# Designing a minibinder for a Sorangium histidine kinase/HSP90-like ATPase domain-containing protein

Target: MQPLLNTSIRPVWSSIRAPRASVREVLAQYPSALVDAAAMTACELLENAIKYGDEVPAAPTILFRLGLAGGRLDIVTVNDCTDHSSASRLLRRIQPLRDAPNKMDPYIERLQEMLHGPSESANLGLYRIALEGGFSLDATYTDEVVTVTAIRRIYG

Starting binder: MSEETKRKFEEYVDEVAESDPEVRELFERIDRADSFRELNRLSRRVYRELEKAFGRPGQGKKALAAGILYALVLQKMMRYKDEEDYDYFRD

Here is the predicted structure of the unmutated complex.
């Protein structure tokens, strides 16, 4: 299967605009609700890849893919992450969003944690992908590489 | 969500709303809204406020209040889920 988008971007915040625009372009024939959800999801995944990835600003080390086949939309980011504790935290955040039958439950649990713990930065964008975007999330960490995949059915 | 959790969430939002007119406005509008379309627009506005507050020094309480408002608006939208076929056209 050949992706509709398959590109590399530099791990800097300014790099997100072009993939977001490309997502809107390649999905322009689909309902606006799907296009908006996919563009939002791409932005959130790329933000996570930059946040959790190694700082190599000159090199386009983040891989970004978007594929559509058999009524299934996949959005994928791949980034290097030599910080194992950061990767572990990301995987722990994603695991309830992969497994829970009601994605609101892990979100509420996260908010309860924030009420009773230190109020450091809380990236809630992954919950938006699941709750508003309608995507299932999965992540793997192998050989210091993080892969995050967002999957959504678009005909069902 | 349990009634106890909802009460604690709303208490937190009320405390933040005492000094943040934007949080107060959003909380009141979510409470008054009675259609899927209006709630859907509010959910996007709430998330924008969360993004603005996220990671900024001194904005942790506003970020959490916005996160709670996001939970409340999404949960209220479930009451009106069958009201619109919004998923296809979104406006």

All structures and effects on binding here are a prediction model's plausible guesses, not measurements.

## Y12→W/A71→Y/D87→N

Problem: Binder Y12 and A71 rest against target L115 and Y107 respectively, while D87 grazes target P31 and A33. What do these mutations do?

Solution: They are predicted to be neutral, so the parent sequence stays. W12 keeps its contact, N87 has none, and Y71 adds target M104 and I108. There seems to be room at 71, but extra contact brings no net gain.

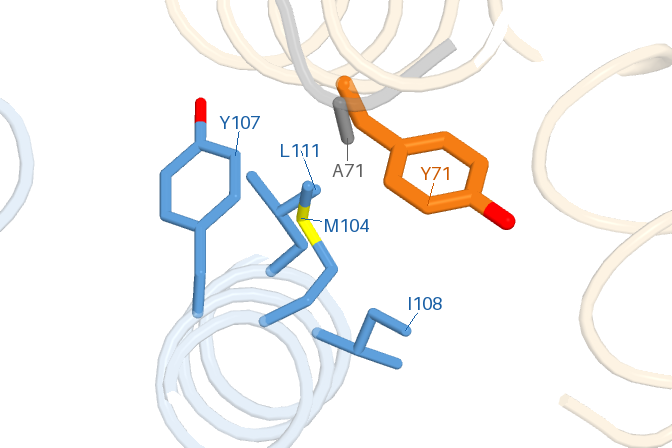
A71→Y beside target M104, Y107, I108 and L111, with the old side chain gray, the new orange and the target blue. Only one of the repeated predictions is pictured each time, with dashes for its possible hydrogen bonds; some don't hold up in repeat predictions, and the text doesn't count them.

## E51→Y/A71→N/Y88→F/R90→D

Problem: E51 sits near like-charged target E44, A71 touches target Y107, R90 salt-bridges target D36, and Y88 has no steady partner. How does this variant fare?

Solution: The modelled interface deteriorates sharply. The binder docks differently, with Y51 on target M104 and N71 on target Q112 and L115. Losing the salt bridge may contribute.

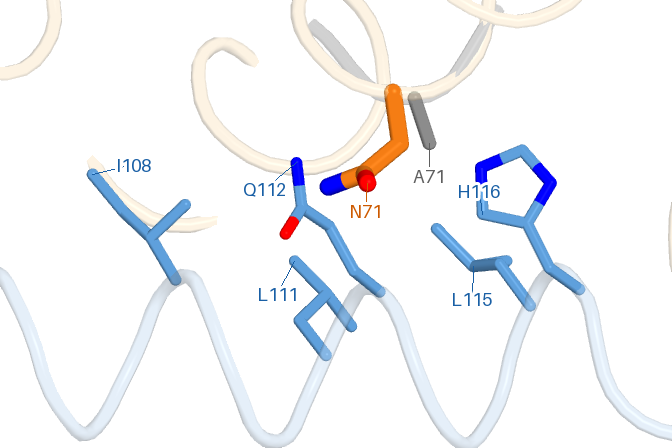
A71→N near target Q112 and L115, with the old binder overlaid on the new pose.

## F9→M/F54→E/Y70→H/A71→I

Problem: F9 nestles among target I108, L111, Q112 and L115, and F54 meets target A122. Y70 and A71 touch target Y107, and Y70 hydrogen-bonds to target E132. What happens?

Solution: Predicted affinity is far lower. E54 and H70 gain hydrogen bonds and I71 packs more widely, but M9 touches only target I108. The binder shifts, losing hydrogen bonds to target Q112 and, from G67, to target Y107, which may outweigh the gains.

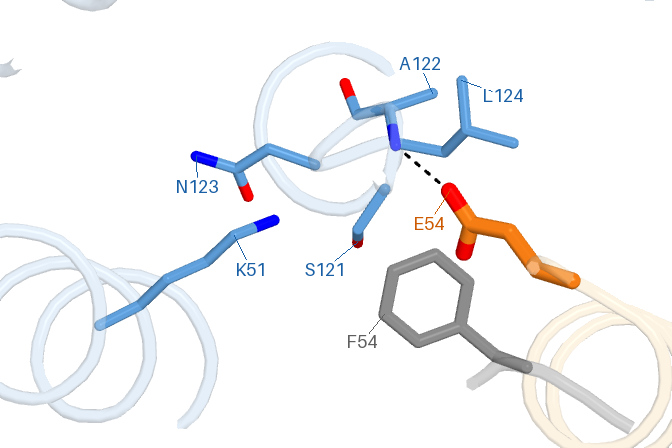
F54→E beside target S121 and A122.

## M1→G/Y70→V/L74→Y

Problem: M1 touches target I108, Y70 engages target Y107 and E132, and L74 lies against target M104 and L131. What follows?

Solution: The modelled interaction gets weaker. The binder shifts, and although Y74 keeps leucine's partners, G1 loses contact and V70 cannot hydrogen-bond to target E132. Either loss could matter.

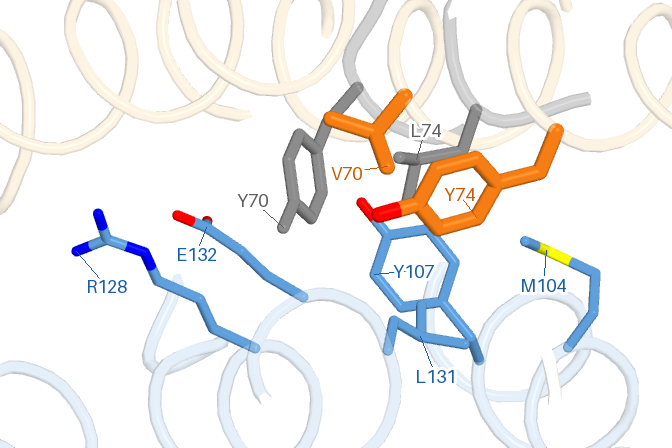
L74→Y/Y70→V near target M104, Y107, L131 and E132.

## F9→W/L50→N/Y70→M/Q75→E

Problem: F9 lies along the target's I108–L115 helix, L50 meets target L124, Y70 engages target Y107 and E132, and Q75 grazes target M104. What would you expect?

Solution: The variant is predicted to be strongly deleterious. It cannot be placed reliably on the target, so contacts offer no explanation.

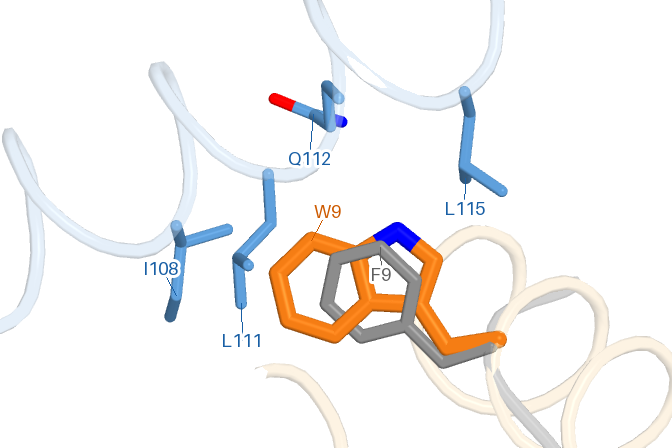
F9→W overlaid on the earlier pose, near target I108, L111, Q112 and L115.

## Y47→Q/Y70→K/A71→M

Problem: Y47 hydrogen-bonds to target E44 and leans on target R128, while Y70 and A71 share target Y107. Which way does the prediction move?

Solution: Predicted affinity is lower. In a shifted pose, K70 salt-bridges target E132 and M71 adds packing. That apparently cannot replace Y47's hydrogen bond and Y70's ring contact.

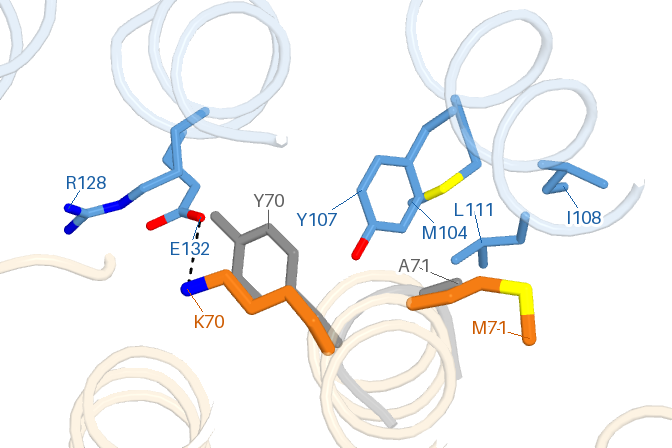
A71→M/Y70→K near target Y107, I108, L111 and E132.

## L50→Y/F54→Y

Problem: L50 touches target L124, and loop residue F54 touches target A122. What do tyrosines do here?

Solution: The modelled interface improves, and this becomes the parent sequence. Y50 hydrogen-bonds to the target backbone at A122 and L124, and Y54 to target K51. Tyrosine probably suits this site because its ring keeps the packing while its hydroxyl reaches polar groups.

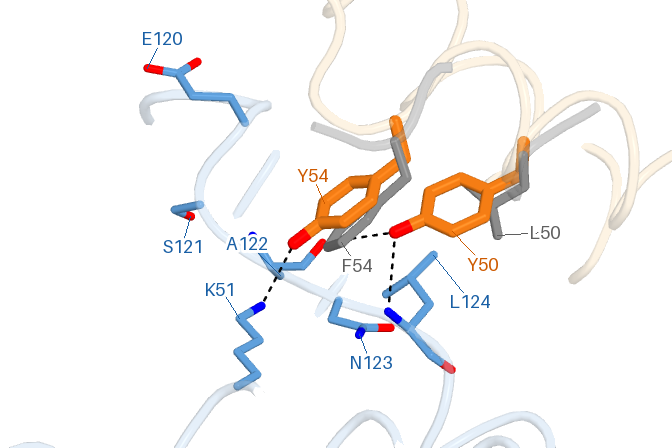
F54→Y/L50→Y beside target K51, A122, N123 and L124.

## F9→Y/L74→Y

Problem: F9 lies against the target's I108–L115 helix, and L74 against target M104 and L131. What do tyrosines do at these sites?

Solution: The modelled interaction gets much weaker, and no dependable pose emerges. Burying hydroxyls among largely nonpolar residues may be costly, though neither mutation is isolated.

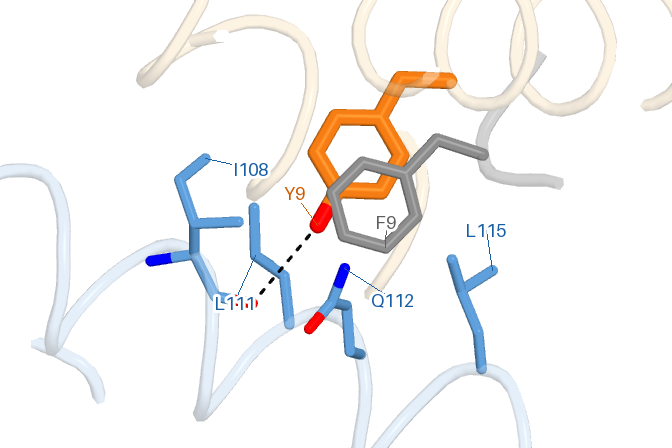
F9→Y near target I108, L111, Q112 and L115.

## Y70→Q/A71→F/F89→E/D91→E

Problem: Y70 and A71 share target Y107, F89 touches target P31, and D91 hydrogen-bonds to target S32. What results?

Solution: Predicted affinity is much lower. F71 packs broadly, but the binder shifts, Q70 only grazes target Y107 and E132, and both new glutamates disengage. Bulk at 71 seemingly cannot compensate.

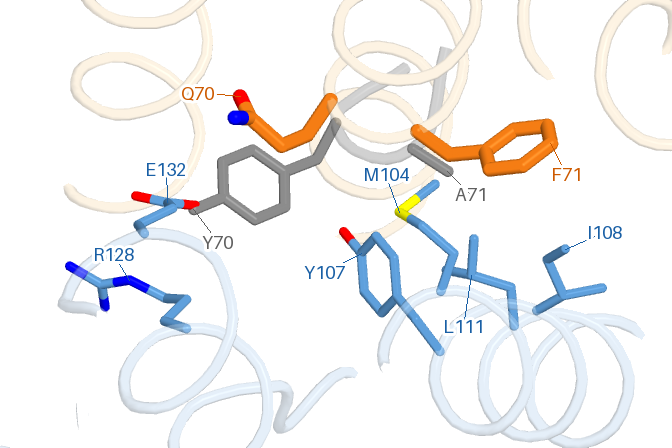
A71→F/Y70→Q near target M104, Y107 and E132.

## K8→E/Y47→F/F89→W

Problem: K8 has no steady partner, Y47 now just leans on target R128, and F89 touches target P31. How does this variant compare?

Solution: It is predicted to be beneficial and becomes the parent sequence. E8 touches target L115 and hydrogen-bonds to target H116, while F47 adds target L124. W89 makes no lasting contact, so the other two are likelier contributors.

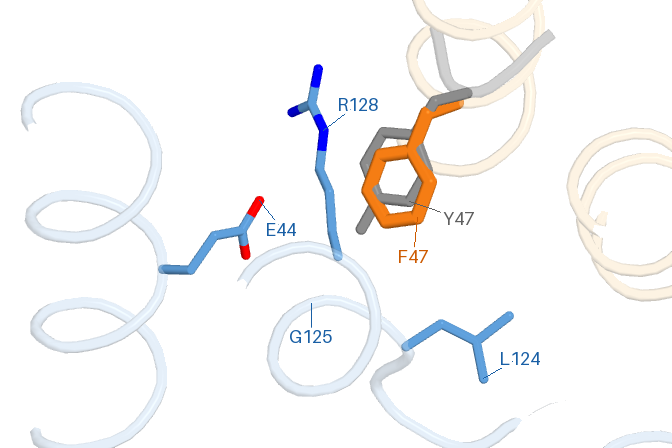
Y47→F beside target E44, L124, G125 and R128.

## Y12→F/F47→L/E51→Y

Problem: Y12 touches target L115, and F47 target L124 and R128. E51 salt-bridges that arginine but sits near target E44 and E47. What changes?

Solution: The modelled interface deteriorates. F12 keeps its contact and Y51 hydrogen-bonds to target E44 and R128, but the salt bridge is gone. The smaller L47 also misses target L124, a plausible cost.

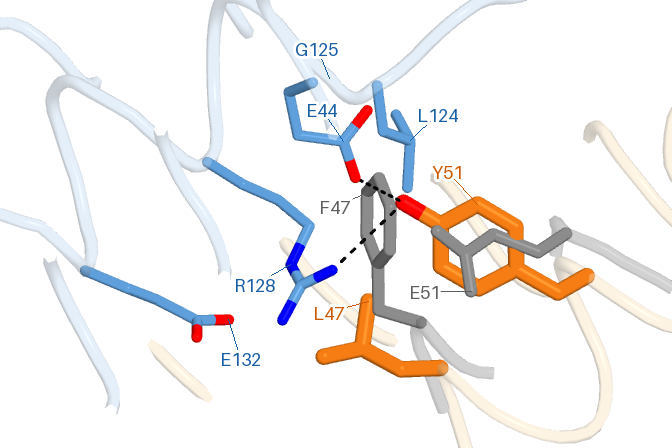
F47→L/E51→Y near target E44, L124 and R128.

## E51→K/K52→R/G60→F/D91→N

Problem: E51 faces target E44, E47 and R128, while K52, G60 and D91 lack steady partners. What is your guess?

Solution: Predicted affinity is higher, making this the parent sequence. Binder K51 salt-bridges target E44 and E47, probably turning repulsion into attraction. F60 also reaches target S119 and S121, and binder R44 pairs with target D36, so charge reversal cannot take sole credit.

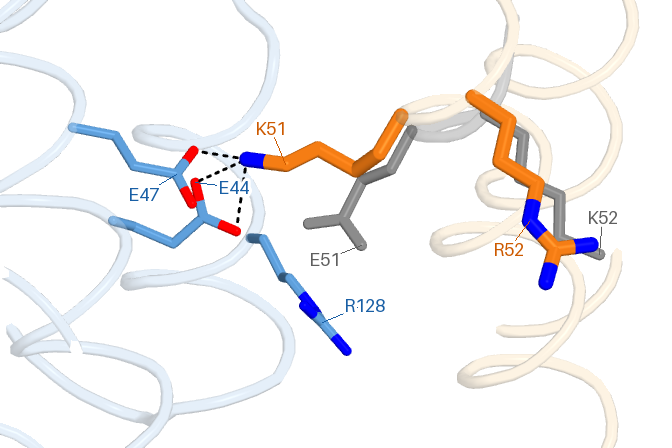
E51→K/K52→R near target E44, E47 and R128.

## Y50→N/L64→A/A71→G

Problem: Y50 bonds to the target backbone, L64 rests on target M114 and L115, and A71 touches target Y107. What do smaller residues do?

Solution: The modelled interaction gets weaker. All three now barely reach the target, and Y50's hydrogen bonds vanish. New packing by binder I68 apparently falls short of compensating.

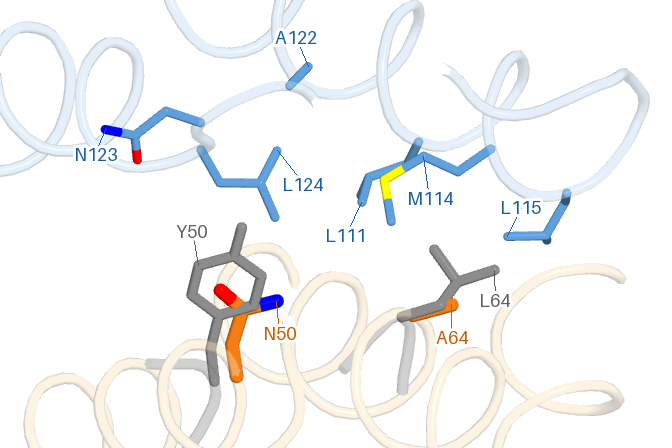
Y50→N/L64→A near target M114, L115, A122 and L124.

## M1→W/F9→V/L74→F

Problem: M1 and F9 lie on the target's I108–L115 helix, and L74 meets target M104 and L131. How do these nonpolar swaps fare?

Solution: They are predicted to be severely deleterious. W1 and F74 retain the old partners, but V9 loses steady contact, suggesting that valine is too short to reach the helix.

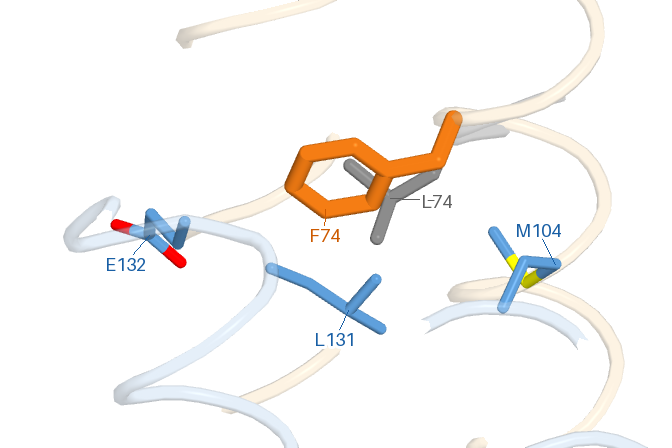
L74→F beside target M104, L131 and E132.

## F47→Y/K51→E/Y54→F

Problem: F47 covers target L124, G125 and R128, binder K51 pairs with target E44 and E47, and Y54 hydrogen-bonds to the target's own K51. What happens?

Solution: The modelled interface deteriorates. Y47 gains hydrogen bonds, F54 loses its own, and E51 again faces two acids. Renewed repulsion is a likely contributor.

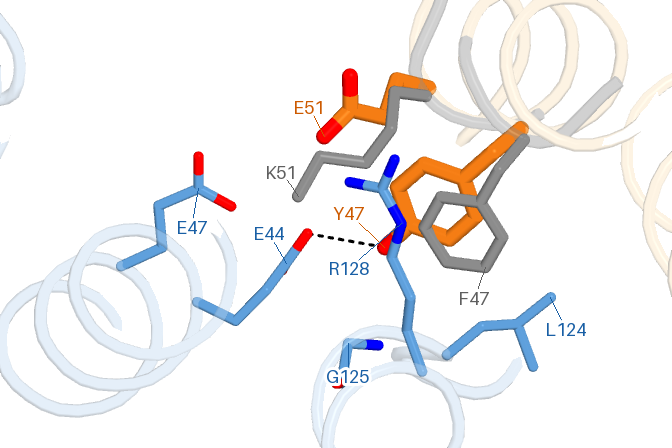
F47→Y/K51→E near target E44, E47, G125 and R128.

## F9→M/K51→H/Y54→V

Problem: F9 lies on the target's I108–L115 helix, binder K51 pairs with target E44 and E47, and Y54 engages target K51 and S121–N123. Where does this variant land?

Solution: Predicted affinity is about unchanged, and the parent sequence stays. M9 touches only target L111 and V54 only target A122, while H51 hydrogen-bonds to both acids. The contacts do not explain why the lost packing is tolerated.

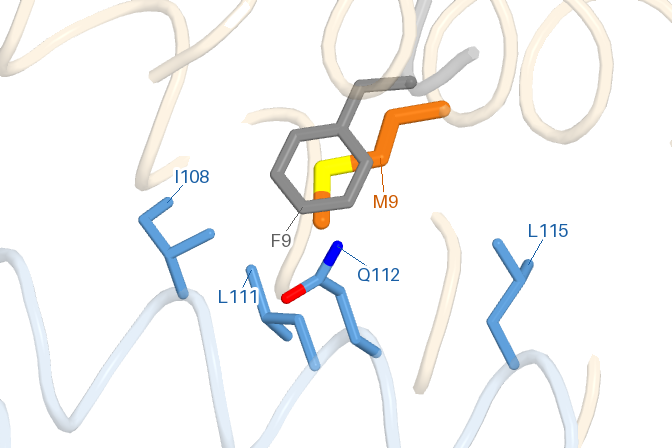
F9→M beside target I108, L111, Q112 and L115.

## What the predictions favor

The best design carries K8→E/Y47→F/L50→Y/E51→K/K52→R/F54→Y/G60→F/F89→W/D91→N. Its interface is confidently modelled and predicted to be far better than the starting one.

Final binder: MSEETKREFEEYVDEVAESDPEVRELFERIDRADSFRELNRLSRRVFREYKRAYGRPGQFKKALAAGILYALVLQKMMRYKDEEDYDYWRN

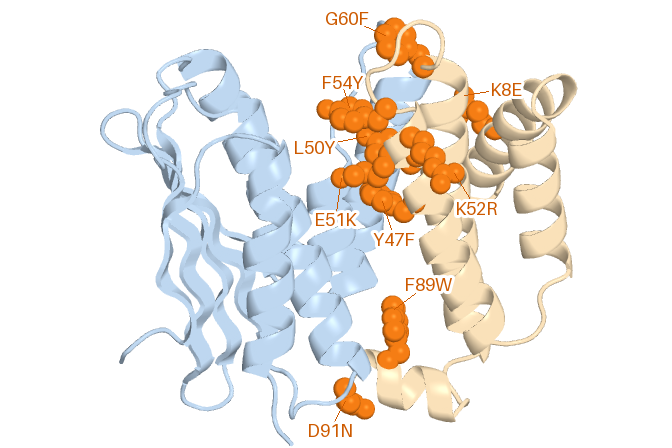
The final complex, with the target pale blue, the binder pale orange and mutated side chains as orange spheres.

Because mutations come in groups, preferences at single positions remain inferences. The predictions favor lysine, or perhaps histidine, at binder position 51, facing target E44 and E47. Nearby, they favor F47 against target L124 and R128, and Y50 bonding to the target backbone. Y54 and F60 cover the target's S119–N123 loop, although valine at 54 is tolerated in one combination.

Along the target's M104–H116 stretch, they favor nonpolar side chains with enough reach: phenylalanine or possibly methionine at 9, and leucine at 64 and 74. E8 adds a hydrogen bond to target H116. Y70 both packs against target Y107 and bonds to target E132, and every variant replacing it fares worse.

The predictions argue against an acid at 51, tyrosine at 74, valine at 9 and trimming 50, 64 and 71 together, and they show no gain from variants with added bulk at 71.